Side-chain changes in a minibinder against a Lachnospiraceae acetyltransferase

The surface covered by the binder is a patch of helices and adjoining loops, where nonpolar side chains lie among charged ones. It belongs to UDP-4-amino-4,6-dideoxy-N-acetyl-beta-L-altrosamine N-acetyltransferase from Lachnospiraceae, and the sequence shown may be one domain of that protein.

Target sequence: MEFTVRNVVESDLEKIMNWRMSPEVTTYMNTNPKLTMEKQRKWFESLNNQDIAKYFWIIEVGGKPAGVLFLENIDFKKKNTSWAYYIGEKSLRSMELAISLELSIYEYVFERMEFEEIHSEVFSVNAGVVKLHQLCGCRIEKIVKEKVHKEGKKYDVTYLTLTKKEWEEKKGKYKYQKIDFG

The starting design, a helical minibinder of 71 residues: LSEDVEFLIEMIEELIGEAEDQGADPEDIARARKRLEEIRRKAESGDLDEEETMDKLMRLLFKVFELLNNQ

The predicted pose of the binder on its target:
């Protein structure tokens, strides 16, 4: 099964909108937005105006669009960034995909962009994903209690970090399908 | 056992528990637990070296994750 990515284009916006509002995605995200195509177009225009659209990708599994991976909070002076992804097509989720995406985005950020740190955040109750980030080399940086409040619930958030030095020491530990982010 | 092996065993145990809590088939849960104990025992006895142990644990991890994804 082939894992690939391609940059987001305008024709993807409706699919991204539908994924981002679906319960399969929103359960683990900070917000449950009410989106429209007008909002999607404005969002995409803002990415182009900031020259960061190239850090948003469609994830494909066997050539089928499955989800979105992106960098956010990009600091080109400090050379730090955060990243996140979601798989809107539940049937295309797998541990192999998750590991391949994570290790490949680390290669991209540390070797192609020559950045120094990458960060992620996860609802602390999602212990499997926290452990997955640790398996891929991350350290827990902090846990912030009740950071996210939505739909009458409060969520603790675990923040994870990986430095270029730590990644260099740990890369090559696992076999995975490398994904070319460009 | 090495730290990497112990970390992976703990991760698998937690994910099996999550799958059980989410209503995965009890026979699949029992099979996953039995497989994990078999791998641990063989690693402790020296029947598996570290590379073989890690490979088998990673395969089990993928299978357990499939149980979670199918709920």
């Amino acid at each position: 099964m082939e894992f690939t990515v391609r940059n987001v284009v305008e024709s993807d916006l409706e699919k991204i909108m539908n994924w981002r509002m679906s319960p399969e995605v929103t359960t683990y995200m900070n917000t449950n937005p009410k989106l429209t195509m007008e909002k999607q177009r404005k969002w995409f225009e803002s990415l182009n105006n900031q020259d960061i659209a190239k850090y948003f990708w469609i994830i494909e599994v066997g050539g089928k669009p499955a989800g979105v991976l992106f960098l956010e909070n990009i600091d080109f002076k400090k050379k730090n960034t955060s990243w996140a992804y979601y798989i809107g097509e539940k049937s295309l989720r797998s541990m192999e995909l998750a590991i391949s995406l994570e290790l490949s985005i680390y290669e991209y950020v540390f070797e192609r962009m020559e950045f120094e740190e990458i960060h992620s955040e996860v609802f602390s109750v999602n212990a499997g994903v926290v452990k997955l980030h640790q398996l891929c080399g991350c350290r827990i940086e902090k846990i912030v209690k009740e950071k996210v409040h939505k739909e009458g619930k409060k969520y603790d958030v675990t923040y994870l970090t990986l430095t270029k030095k730590e990644w260099e020491e740990k890369k090559g530990k696992y076999k995975y399908q490398k994904i070319d982010f460009g | 056992l090495s730290e990497d092996v112990e970390f992976l065993i703990e991760m698998i145990e937690e994910l099996i528990g999550e799958a059980e809590d989410q209503g995965a088939d009890p026979e699949d849960i029992a099979r996953a637990r039995k497989r994990l104990e078999e791998i641990r025992r063989k690693a402790e006895s020296g029947d598996l070296d570290e590379e073989e142990t890690m490979d088998k644990l990673m395969r089990l991890l993928f299978k357990v994750f499939e149980l979670l994804n199918n709920q």

None of these binders has been made or assayed, so every structure and every effect on binding is a prediction. Each trial changes the incumbent, the best design so far, and is compared with it. All changes are in the binder.

Trial 1 makes F62Y+F65Y in helix 3. The starting design cannot be placed reliably on the target, so neither phenylalanine has known contacts. The variant is expected to be a much stronger binder and becomes the incumbent. Y62 lies against target M95 and E96, and Y65 against target S94 and M95. Tyrosine plausibly suits this partly polar surface by offering a ring to the methionine and a hydroxyl to water, though the two changes cannot be credited separately.

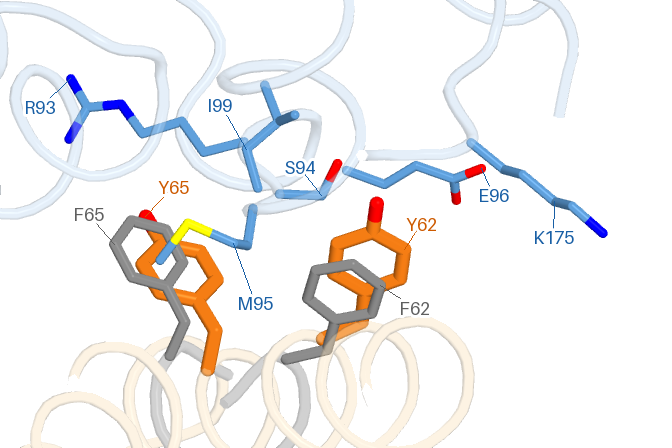
F62Y+F65Y near target S94, M95 and E96, with old side chains gray, new ones orange and target residues blue. These views use one predicted model apiece and draw its polar contacts as dashes; only those that persist from model to model count as bonds in the text.

Trial 2 tests E10R in helix 1, where the glutamate forms a salt bridge with target K131. A weaker binder is expected. R10 finds no lasting partner, and the likely cost is the exchange of an attraction for a positive charge near the lysine.

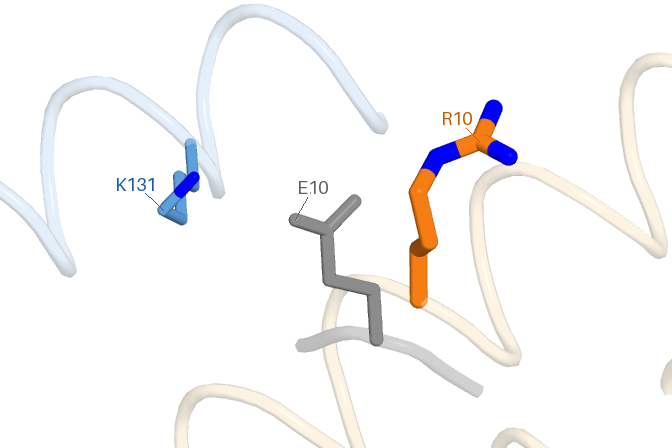
E10R beside target K131.

Trial 3 combines E10Q+M58N+N69W. E10 pairs with target K131, M58 rests on target I99 and Y174, and N69 hydrogen-bonds to the backbone of target R93. This design is expected to bind much more weakly, and its position on the target is uncertain. Losing a charge, making a nonpolar contact polar and replacing a small amide with a bulky ring could each contribute.

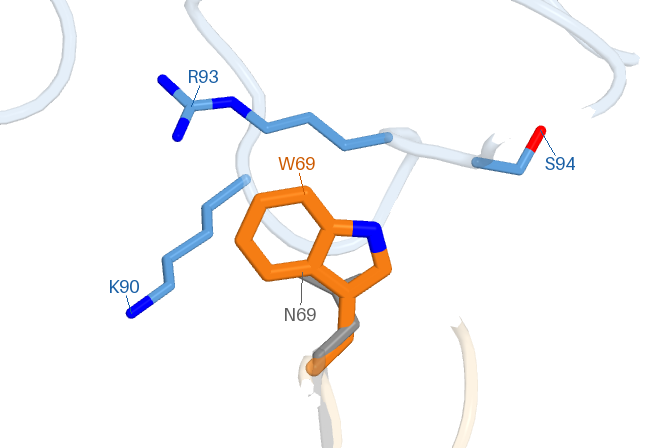
N69W near target K90, R93 and S94, overlaid on the incumbent's pose.

In trial 4, L61Q+Y62K replaces two residues that contact target M95, with Y62 also reaching target E96. The prediction is a much weaker binder with no dependable binding mode. Although lysine might pair with E96, the two changes probably strip too much nonpolar cover from M95.

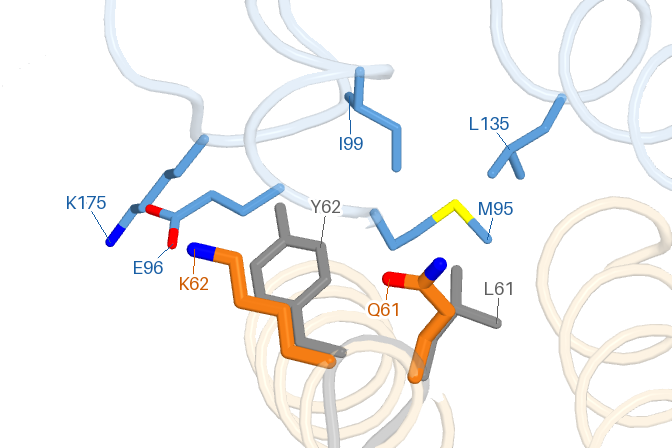
L61Q+Y62K near target M95 and E96, overlaid on the incumbent's pose.

Trial 5 introduces M11V+D55A+N69L. M11 sits against target K131, L132 and L135, D55 grazes target K175, and N69 bonds to the target backbone at R93. Expected binding is far weaker, and no trustworthy complex emerges. Valine may be too short to fill the methionine's place, and leucine has no side-chain group for hydrogen bonding, but neither effect is isolated.

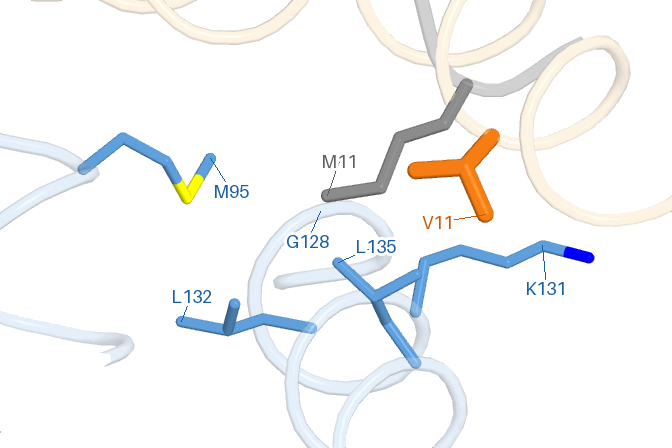
M11V near target K131, L132 and L135.

Trial 6 applies L15K+M58N+Y65Q. L15 only brushes target M95, M58 contacts target I99 and Y174, and Y65 covers target S94 and M95. The result is expected to be a much weaker binder, without a well-defined placement. All three changes add polarity beside nonpolar target side chains, which may be more than the interface can absorb at once.

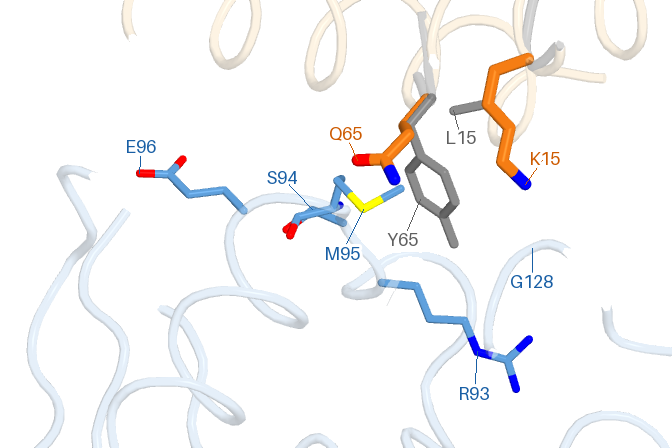
L15K+Y65Q near target S94, M95 and G128, overlaid on the incumbent's pose.

Trial 7 is F7Y, at a ring that lies against target K131, Q134 and L135. The added hydroxyl is expected to make a much weaker binder. Y7 touches and hydrogen-bonds to Q134 but leaves K131 and L135. Nearby, binder D4 loses a salt bridge with target K170 and meets target K173. The new hydrogen bond apparently fails to repay the lost packing.

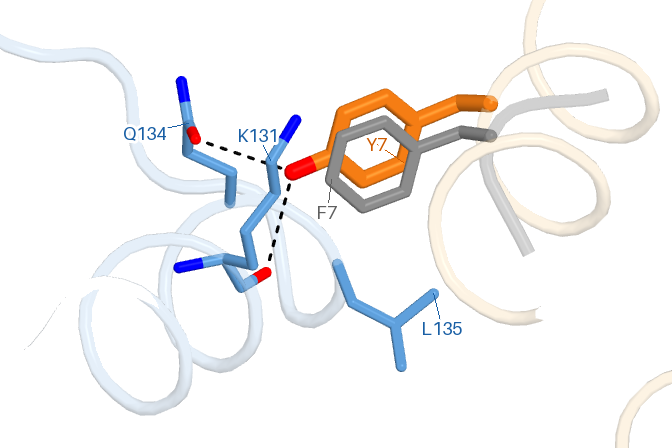
F7Y among target K131, Q134 and L135.

Trial 8 makes E14N, where the glutamate both leans on target K131 and forms a salt bridge with it. Binding is expected to weaken. The neutral N14 makes only glancing contact with the lysine, and the bridge from binder D4 to target K170 also disappears. The missing negative charge at position 14 is the likely cause.

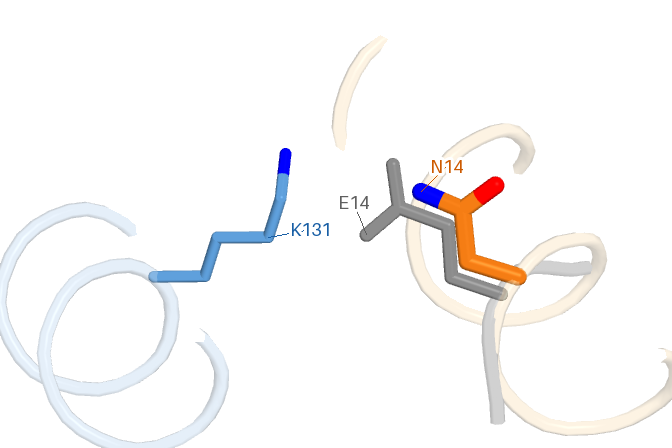
E14N beside target K131.

Trial 9 pairs F7L+M11Q. Both original residues contact target K131 and L135, with F7 also meeting target Q134 and M11 target L132. A far weaker binder is predicted, and its location is unresolved. A smaller side chain at 7 and a polar one at 11 presumably cover the target's leucines poorly.

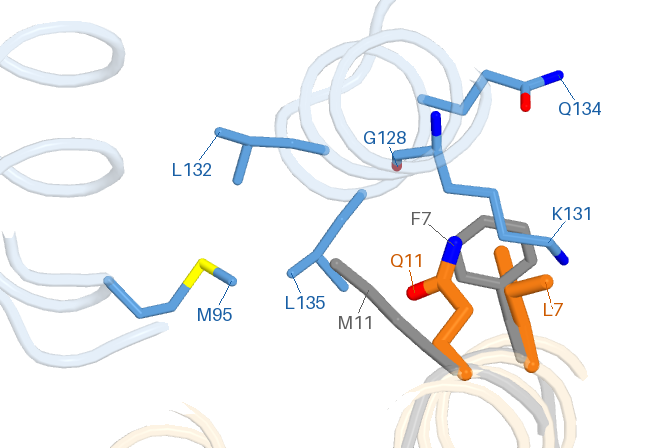
F7L+M11Q near target K131, L132, Q134 and L135, overlaid on the incumbent's pose.

Trial 10 brings together E10R+E14G+Y65H. The two glutamates bridge to target K131, and Y65 rests on target S94 and M95. This variant is expected to be a much weaker binder and cannot be positioned with confidence. Both acidic partners of K131 are gone, and glycine may also loosen helix 1. The part played by histidine is unknown.

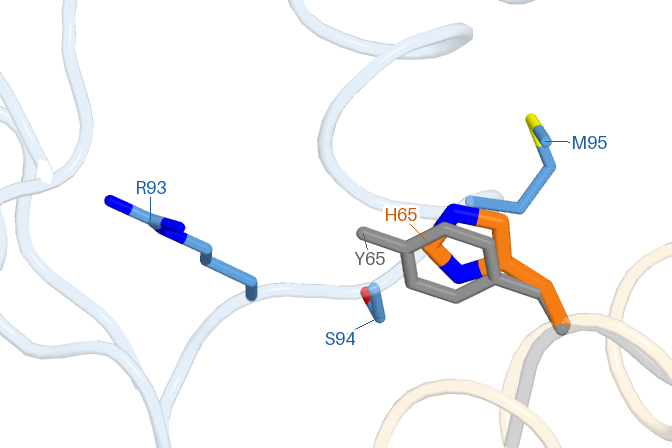
Y65H near target R93, S94 and M95, overlaid on the incumbent's pose.

Trial 11 tests M11F+Y65N, replacing the methionine on target K131, L132 and L135 and the tyrosine on target S94 and M95. Predicted binding is about the same, and the incumbent stays. F11 keeps all the methionine's partners and adds target G128, while N65 retains only M95. A gain at one site may offset a loss at the other, or both may be neutral. In this combination, at least, position 65 does not require a ring.

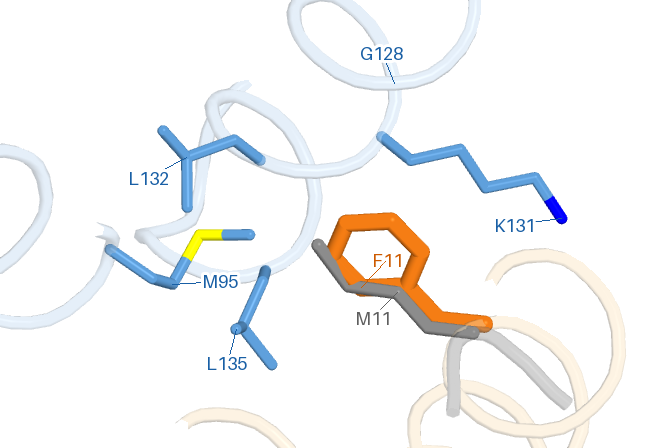
M11F among target G128, K131, L132 and L135.

Trial 12 makes F7Q at the phenylalanine contacting target K131, Q134 and L135. The expectation is a much weaker binder, with no reliable arrangement on the target. Together with F7Y, this suggests that the site prefers a wholly nonpolar ring.

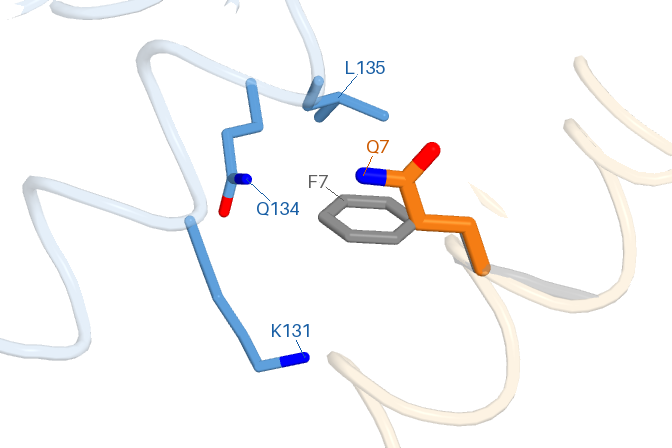
F7Q near target K131, Q134 and L135, overlaid on the incumbent's pose.

In trial 13, D55E+M58I alters the aspartate at the edge of target K175 and the methionine on target I99 and Y174. The pair is expected to give a weaker binder. E55 has no persistent contact, I58 keeps only Y174, and binder D4 loses its bridge to target K170. Branched isoleucine may lack methionine's reach, although its effect cannot be separated from that of D55E.

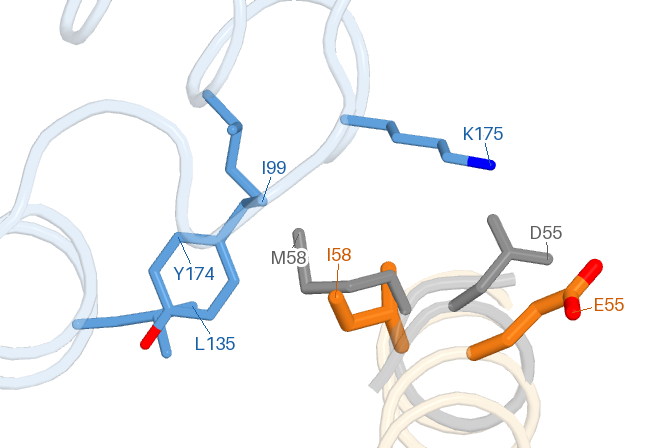
D55E+M58I near target I99, Y174 and K175.

Trial 14 introduces L15Y, where leucine makes marginal contact with target M95. This design is expected to be a stronger binder and becomes the incumbent. Y15 packs against target M95 and G128 and hydrogen-bonds to the G128 backbone. Elsewhere, binder N69 gains a hydrogen bond to the backbone of target K90, while binder M58 leaves target I99. Glycine's lack of a side chain probably lets the ring approach closely enough to bond to the main chain.

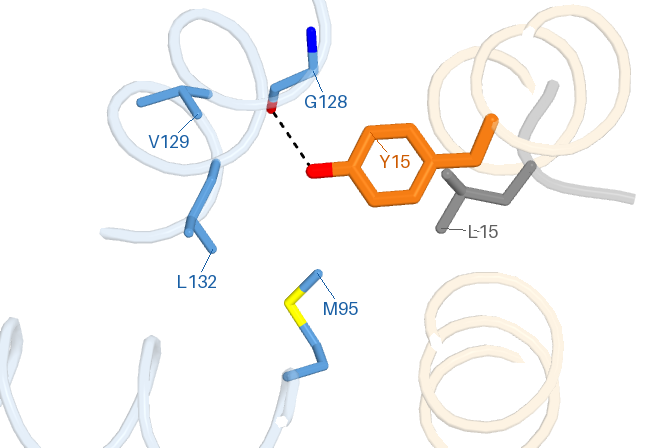
L15Y near target M95, G128, V129 and L132.

Trial 15 combines E14D+E18M+D55A. E14 packs and pairs with target K131, E18 has no regular partner, and D55 skims target K175. A stronger binder is expected, and the variant becomes the incumbent. D14 keeps the salt bridge without the packing, M18 lightly touches target G128, A55 makes no lasting contact, and binder L8 loses contact with target L135. These contacts do not explain the gain, and no single change can be credited.

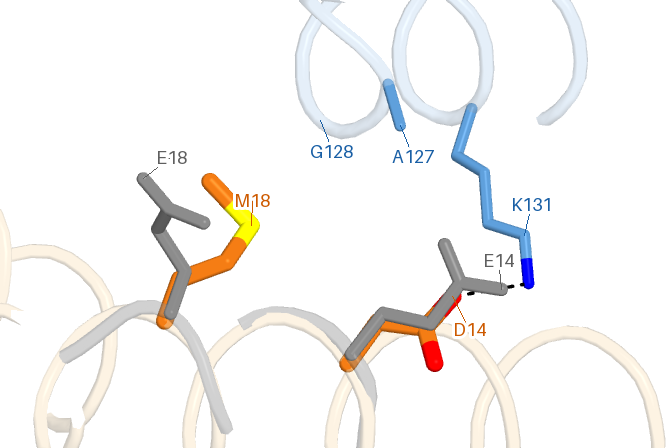
E14D+E18M near target A127, G128 and K131.

The best design overall is that of trial 15, carrying E14D+L15Y+E18M+D55A+F62Y+F65Y. It has a confidently modelled interface and is expected to be a much stronger binder than the starting design.

Final sequence: LSEDVEFLIEMIEDYIGMAEDQGADPEDIARARKRLEEIRRKAESGDLDEEETMAKLMRLLYKVYELLNNQ

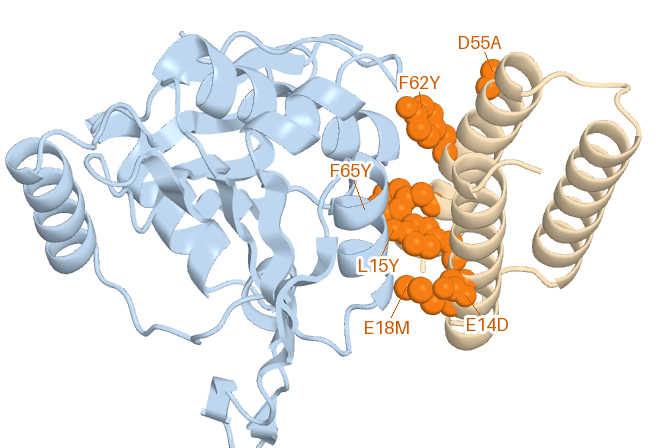
The final complex, with the target pale blue, the binder pale orange and side chains that differ from the start as orange spheres.

For this target, the predictions favor two helices with large, mostly nonpolar contact residues bordered by acids. On binder helix 1, they favor phenylalanine at 7 and methionine, or possibly phenylalanine, at 11 against target K131 and L135. Acids at 10 and 14 pair with target K131, and tyrosine at 15 reaches the backbone of target G128. In the final model, binder D4 also pairs with target K173.

On binder helix 3, the favored arrangement has L61, Y62 and Y65 around target M95, with some latitude at 65. Binder M54 and M58 meet target Y174, and binder N69 hydrogen-bonds to the backbone of target K90, though none of these helix 3 positions is tested alone. The predictions argue most directly against polar groups at 7, a positive charge at 10 and loss of the acid at 14. Less certainly, they disfavor combinations that shrink the nonpolar contacts at 11, 58, 61 and 62 or make them polar.